Refining a minibinder against a ketosteroid isomerase-related protein

The target is a ketosteroid isomerase-related protein from Reichenbachiella. Every structure and outcome here comes from calculation, with no affinity measured.

Target sequence: MLIKEHVALIEKFYTAFNEKDAKTMTACYHKDLEFEDPAFGVLDYDQASAMWAMLLSGNNDIEIAFKNAWSENEFGGVDWEAKYPFSKTGRKVHNVIDAKFEFKDGLIVGHRDYFDFYKWSRMALGLPGILLGWTDYLHKKVQTQCASMLDKYMTENR

Starting binder: DDEEDRRKARRLFRAFKRVLRIFDGDDEFDEEEVEAAAIAALRRSGFEDVRRARRLLAEFAEEEQQ

Predicted complex (target, then binder):
């Protein structure tokens, strides 16, 4: 198991992200992928691949940076951040994300993004986020909207 | 005091309305879900009387439907 190959794969993924190349991003994924983040929940290979395509198809304003890619055995991680306007409100978001990876056959088979949902909601929503962003209610609303958007995208682009 | 508590509750009620409009396209309440979140939010802002908080939110919801 080559640590250099896993780190290079992580860097390829985020370099492709910065280049708005969703196809190269998803080429880093194993077909058995399990993806998870606070907004979209748990996604499989097809759903996660569609999610990246969706996020990059209409959002040329997103800027990302990453650093500290690492790997040990079948695991790895990276620190990354995204800056973009939240489409529903136009408010500027600067999200700071810790990504963790699991590898299989030289590809990413597990991908988990961790970020502070309350901090995100305050930036994205303003006062409603300040008042409600710590609640399961608002978290559920965001997750439902993300799932609905993804389902619509996959239906329309199949 | 009563007036400050009423202002806090109304501000929170309006925040729920914005969330509903942003995500659902309407502002109808799911009373159980909204009540739990609203009471928790009011307690975080110093609102100690849960029954009074519940009553104020219900009043604002009724006012909006008239």

The 66-residue binder meets a largely hydrophobic surface with two of its three helices. On helix 1, L12, A15, F16, R18 and V19 cover target P128, L131, L132, Y137 and L138, while I22 and F23 reach target K88, T89, L125, V142 and Q145. On helix 2, V34 rests against target Y137, A37 against T135, and A40 and R44 against W134. Binder D24 and E33 form salt bridges with target K141 and K140, respectively.

Each variant is built on the best design so far, the incumbent, and compared with it. Residues cited with numbers above 66 belong to the target, and the rest to the binder.

1. With R11K and F16M, predicted affinity falls. In the incumbent, R11 grazes target L127 and L131, and the F16 ring lies against L132 and Y137. The variant cannot be placed reliably, so neither replacement can be singled out, and both are dropped.

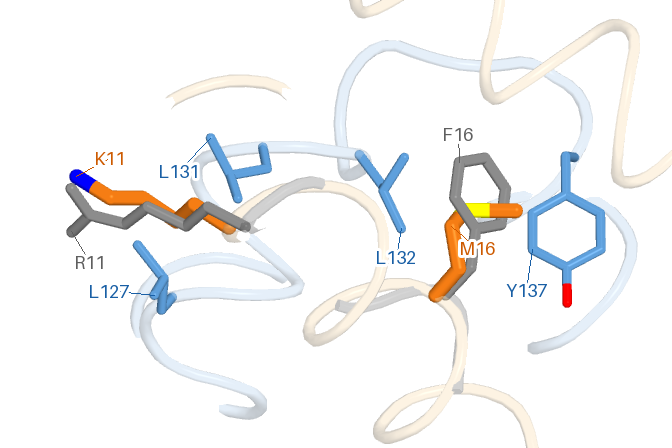
F16M and R11K beside target L127, L131, L132 and Y137, with old side chains gray, new ones orange and target residues blue. Dashes in these pictures mark polar contacts in a single prediction; only those that persist from model to model count as bonds in the text.

2. V19L and R21E are predicted to boost binding. On helix 1, V19 meets only target L138, whereas leucine also reaches P128 and Y137. Position 21 has no lasting contact either way, so the longer hydrophobic side chain is the likelier cause, though it is not tested alone. Both replacements carry forward.

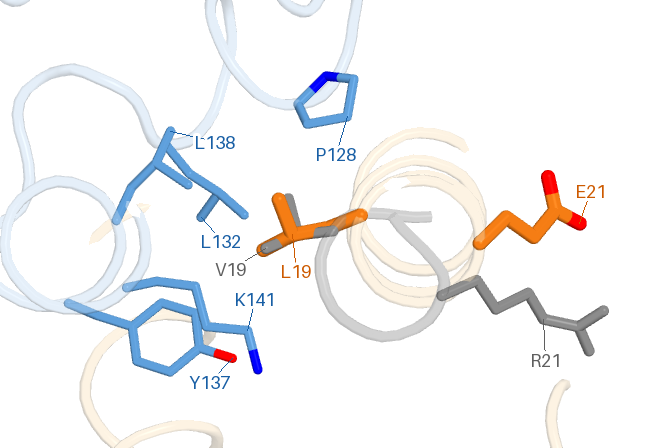
V19L and R21E, shown with target P128, Y137 and L138.

3. The calculation favors R18E, E28D and E64A. E18 keeps the contact with target P128 and adds L127, which binder R14 now meets too. In the loop, D28 begins to brush target K141 and T144, while position 64 stays off the interface. A more negative binder may suit the lysines around this site. All three are kept.

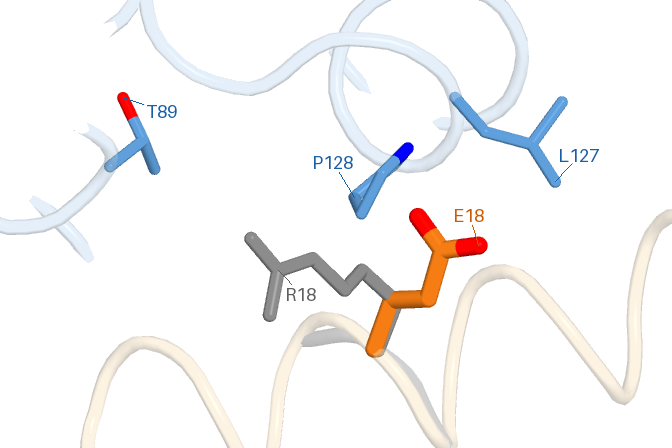
R18E beside target T89, L127 and P128.

4. E18R and I22F make predicted affinity fall sharply. The incumbent's E18 lies on target L127 and P128, and I22 fits against K88, T89 and L125. The variant has no dependable pose. The ring may be too bulky, the restored arginine may be unwelcome, or both. Neither is kept.

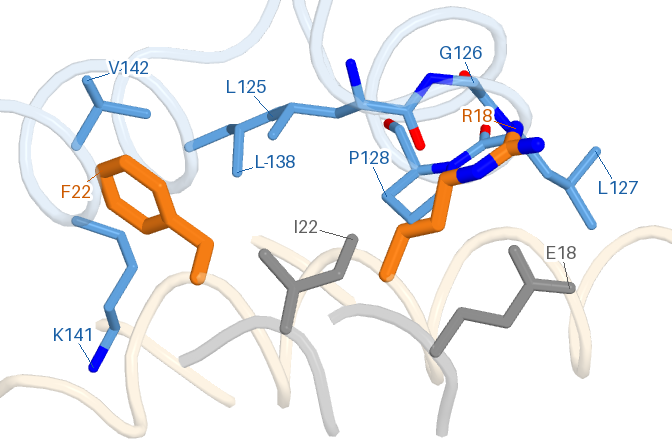
I22F and E18R laid onto the incumbent's pose, with target L125, L127 and P128.

5. R11L with A37M is strongly disfavored by the calculation. R11 rests on target L131, but leucine only skims L127 and L131. On helix 2, methionine adds target T135 to alanine's contact with Y137, while binder F16 loses Y137. M37 and F16 may be competing for space. The incumbent stays.

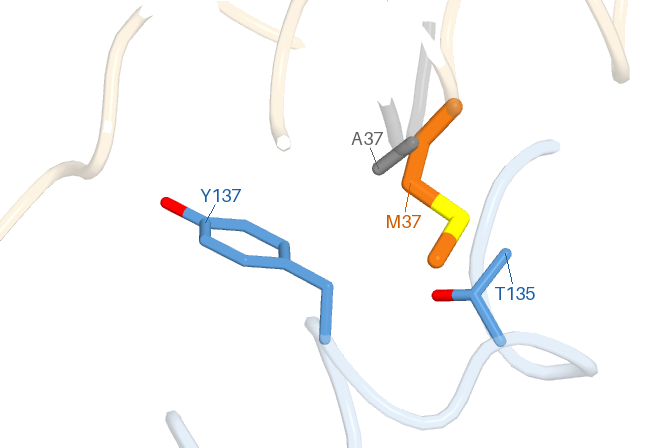
A37M beside target T135 and Y137.

6. F29W and A41R are predicted to diminish binding greatly. Loop residue F29 lightly touches target Y137 and K141, and A41 on helix 2 lies just within reach of L131, L132 and W134. No reliable pose emerges for the variant, which is discarded. A long, charged side chain facing that hydrophobic patch could be costly, as could the larger ring.

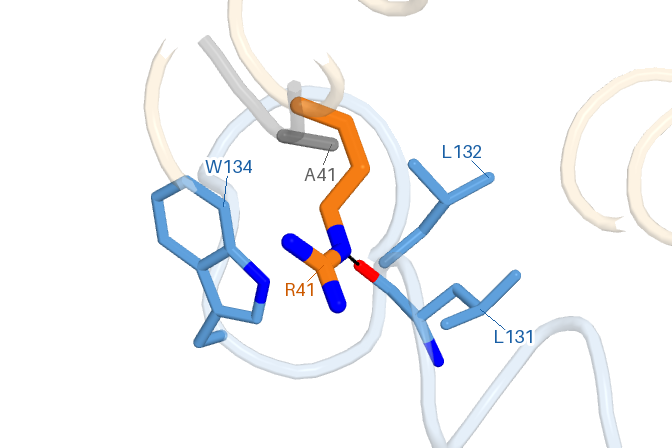
A41R beside target L131, L132 and W134.

7. F29Y and E33D leave predicted affinity about level. Tyrosine brushes target Y137 and K141 just as phenylalanine does. The shorter D33 loses the salt bridge to target K140 and only grazes Y137, which suggests that the bridge contributes little, as is common for exposed ion pairs. The incumbent is retained.

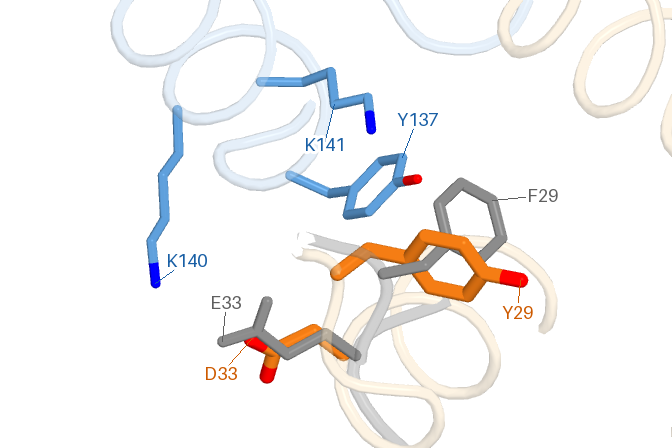
F29Y and E33D beside target Y137, K140 and K141.

8. Predicted affinity falls with R11Y and L19I. Tyrosine trades arginine's contact on target L131 for a light touch on L127 and L131. Isoleucine still meets target P128 and L138, but binder F23 loses K88 and E33 loses its bridge to K140. Branching nearer the backbone may shift how helix 1 sits, although the two effects cannot be separated. Both are dropped.

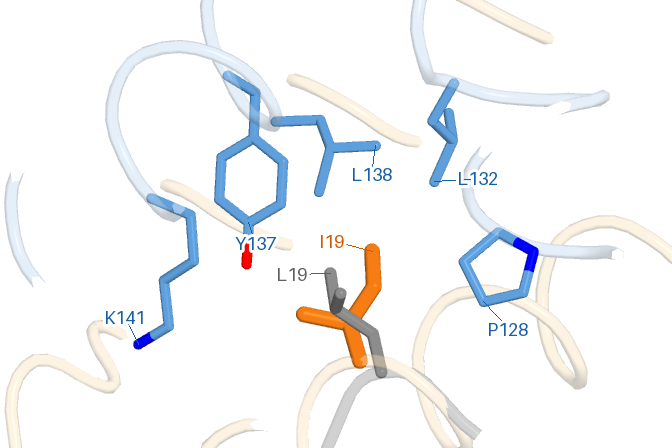
L19I beside target P128, Y137 and L138.

9. The calculation strongly disfavors L19F with E33D. The incumbent holds L19 against target P128 and L138 and pairs E33 with K140, while the variant's placement is uncertain. Since E33D is tolerated in variant 7, suspicion falls on a ring too large for position 19. The incumbent stands.

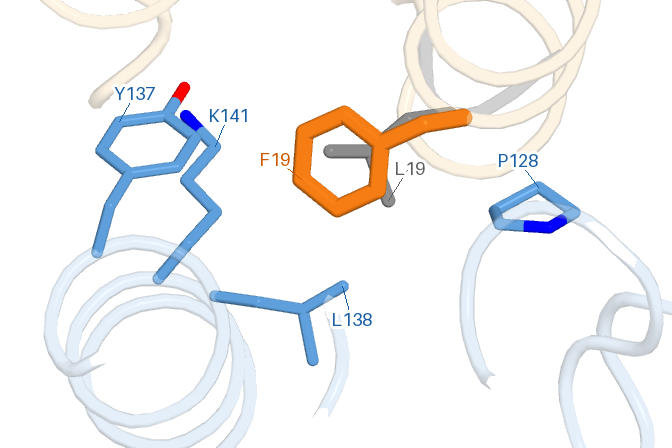
L19F beside target P128, Y137 and L138.

10. With F16V and A37M, predicted affinity rises. Valine withdraws from target Y137 and only grazes L132, while M37 spreads across L132, T135 and Y137. The backbone of binder D30 gains a hydrogen bond to Y137, and E33 leaves K140 to lie on that tyrosine. Comparison with variant 5 suggests that shrinking residue 16 makes room for methionine, though that variant also carries R11L. Both replacements join the incumbent.

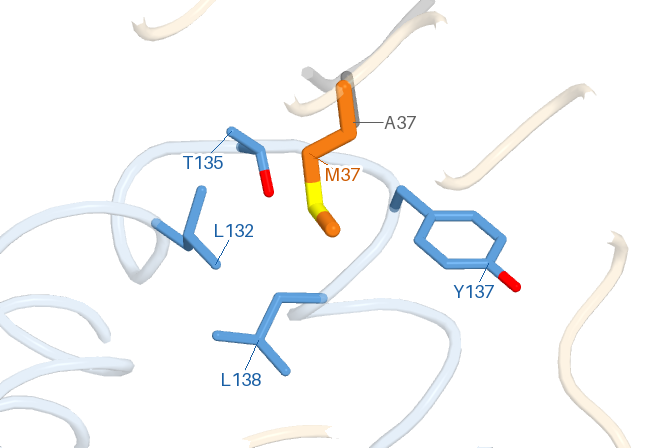
A37M beside target L132, T135, Y137 and L138.

11. R11L, E33K and F47L are favored by the calculation. L11 now settles on both target L127 and L131, where arginine meets only L131. K33 lies on target Y137 as glutamate did, and loop position 47 remains away from the interface. The added hydrophobic contact is a plausible cause, and its weakness in variant 5 suggests that it depends on the surrounding residues. All three carry forward.

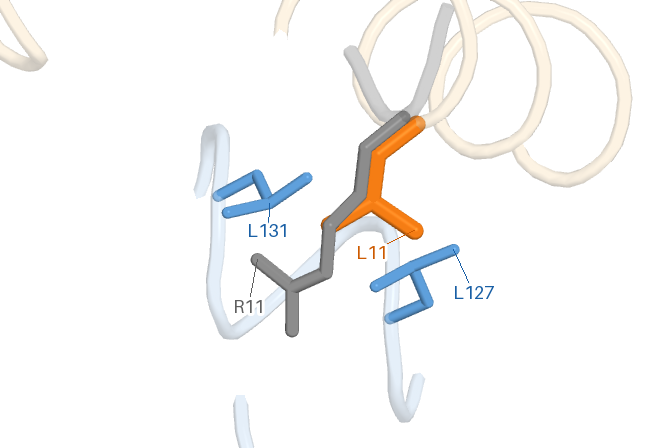
R11L beside target L127 and L131.

12. V16L, E18F and R44L bring a steep fall in predicted affinity. Beforehand, V16 skims target L132, E18 meets P128 and R44 lies on W134. Afterward there is no trustworthy pose to explain the loss. Adding hydrophobic side chains does not guarantee a better fit, even on a hydrophobic surface, and none is kept.

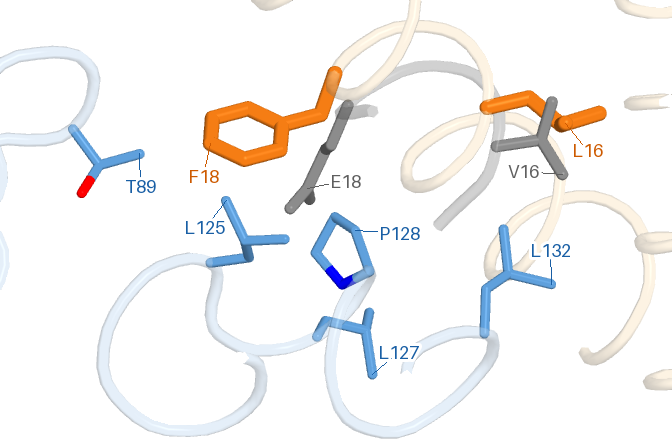
E18F and V16L beside target L127, P128 and L132.

13. A15I, M37I and A41L are predicted to diminish binding severely. A15 sits against target L127 and L131, M37 spans L132, T135 and Y137, and A41 borders L131, L132 and W134. The variant cannot be positioned with confidence and is set aside. Enlarging the alanines may hold the helices off the target, and isoleucine lacks methionine's reach.

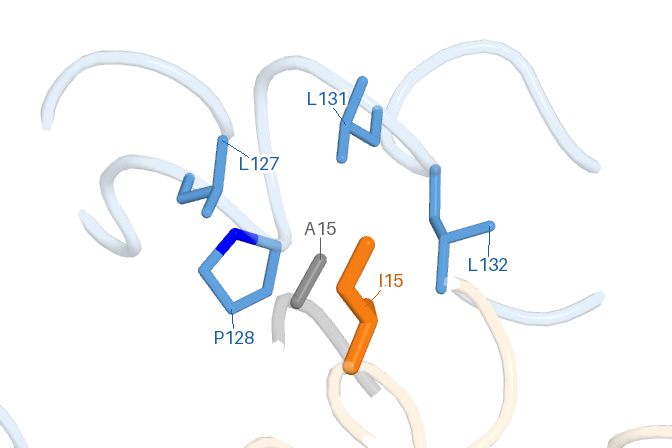
A15I beside target L127, P128, L131 and L132.

14. Predicted affinity rises with S45L and R55Q. On helix 2, S45 has no lasting contact, whereas leucine just reaches target L131. Position 55 on helix 3 stays off the interface. So small a change in contact does not fully explain the gain, but both replacements are kept.

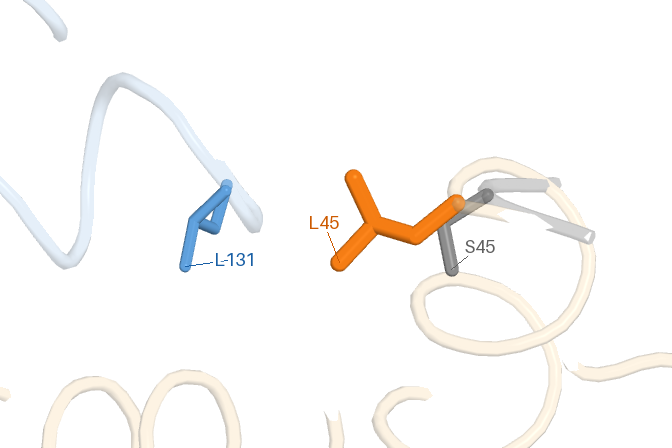
S45L beside target L131.

15. K33L and R44I are heavily disfavored by the calculation. L33 keeps target Y137, and I44 keeps W134 while adding L131. Other contacts appear too, but binder L11 loses L131, L12 loses L132, and D28 loses its backbone hydrogen bond to K141. Gains along helix 2 may come at the expense of helix 1 and the loop. The incumbent remains.

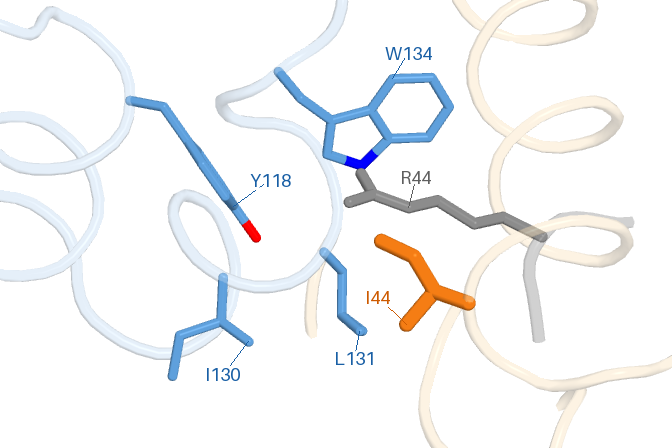
R44I beside target Y118, I130, L131 and W134.

16. With I22S and D26N, predicted affinity falls a long way. I22 contacts target K88, T89 and L125, and loop residue D26 hydrogen-bonds to Q145. The variant finds no convincing pose. Serine gives up hydrophobic bulk and asparagine removes a charge, and either could matter. Both are dropped.

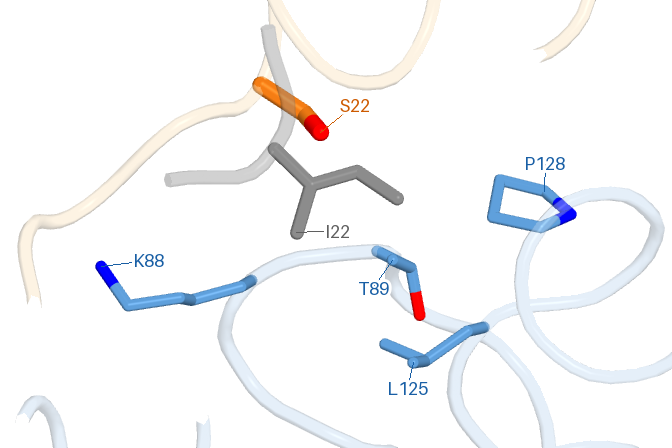
I22S laid onto the incumbent's pose, with target K88, T89 and L125.

17. R14D, K33E and R51E leave predicted binding essentially unchanged. D14 loses arginine's contact with target L127, and binder A15 loses L127 and L131. E33 still lies on target Y137, and position 51 has no steady partner. The contacts do not explain why these losses cost so little. The incumbent is unchanged.

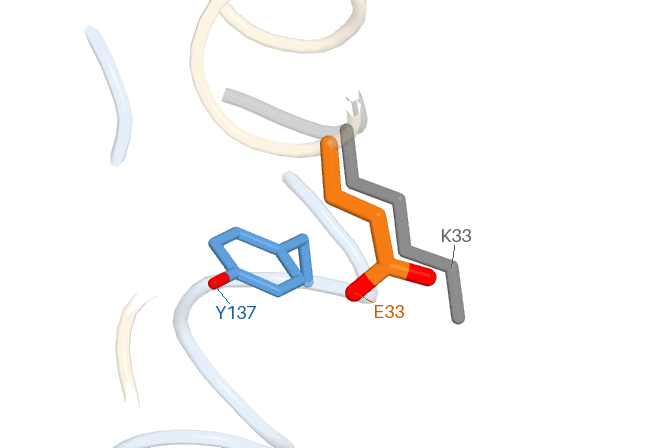
K33E beside target Y137.

The best design overall is variant 14, which has a confidently modelled interface and far better predicted binding than the start. It carries R11L, F16V, R18E, V19L, R21E, E28D, E33K, A37M, S45L, F47L, R55Q and E64A.

Final sequence: DDEEDRRKARLLFRAVKELLEIFDGDDDFDEEKVEAMAIAALRRLGLEDVRRARQLLAEFAEEAQQ

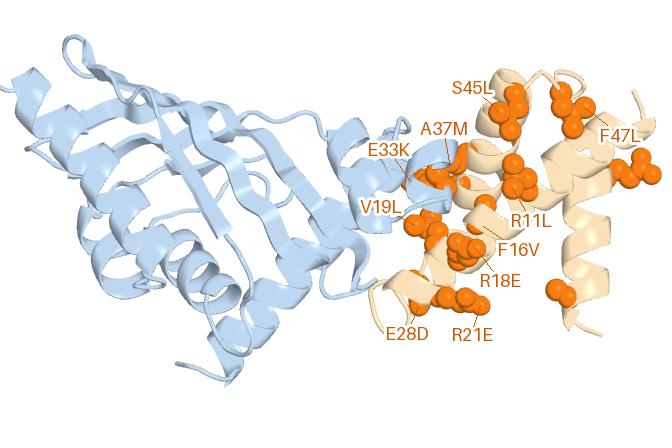
The final complex, with the target pale blue, the binder pale orange and side chains that differ from the start as orange spheres.

The predictions favor hydrophobic side chains of well-matched size over target L125, L127, P128, L131, L132 and L138. On binder helix 1, that means leucine at 11, 12 and 19, a small alanine at 15 and isoleucine at 22, flanked by E18 and F23. Around target Y137, they favor a flexible methionine at 37 paired with a small valine at 16, supported by F29 and V34. The favored design also keeps R44 on target W134, along with loop hydrogen bonds from D26, D28 and D30 to target Q145, K141 and Y137. Position 33 appears to accept either charge.

The calculation disfavors variants with isoleucine or phenylalanine at 19, serine or phenylalanine at 22, bulkier residues at 15 or 41, arginine or phenylalanine at 18, or branched hydrophobic residues at 44. Each of these is tested alongside other replacements, so they are cautions inferred from combinations.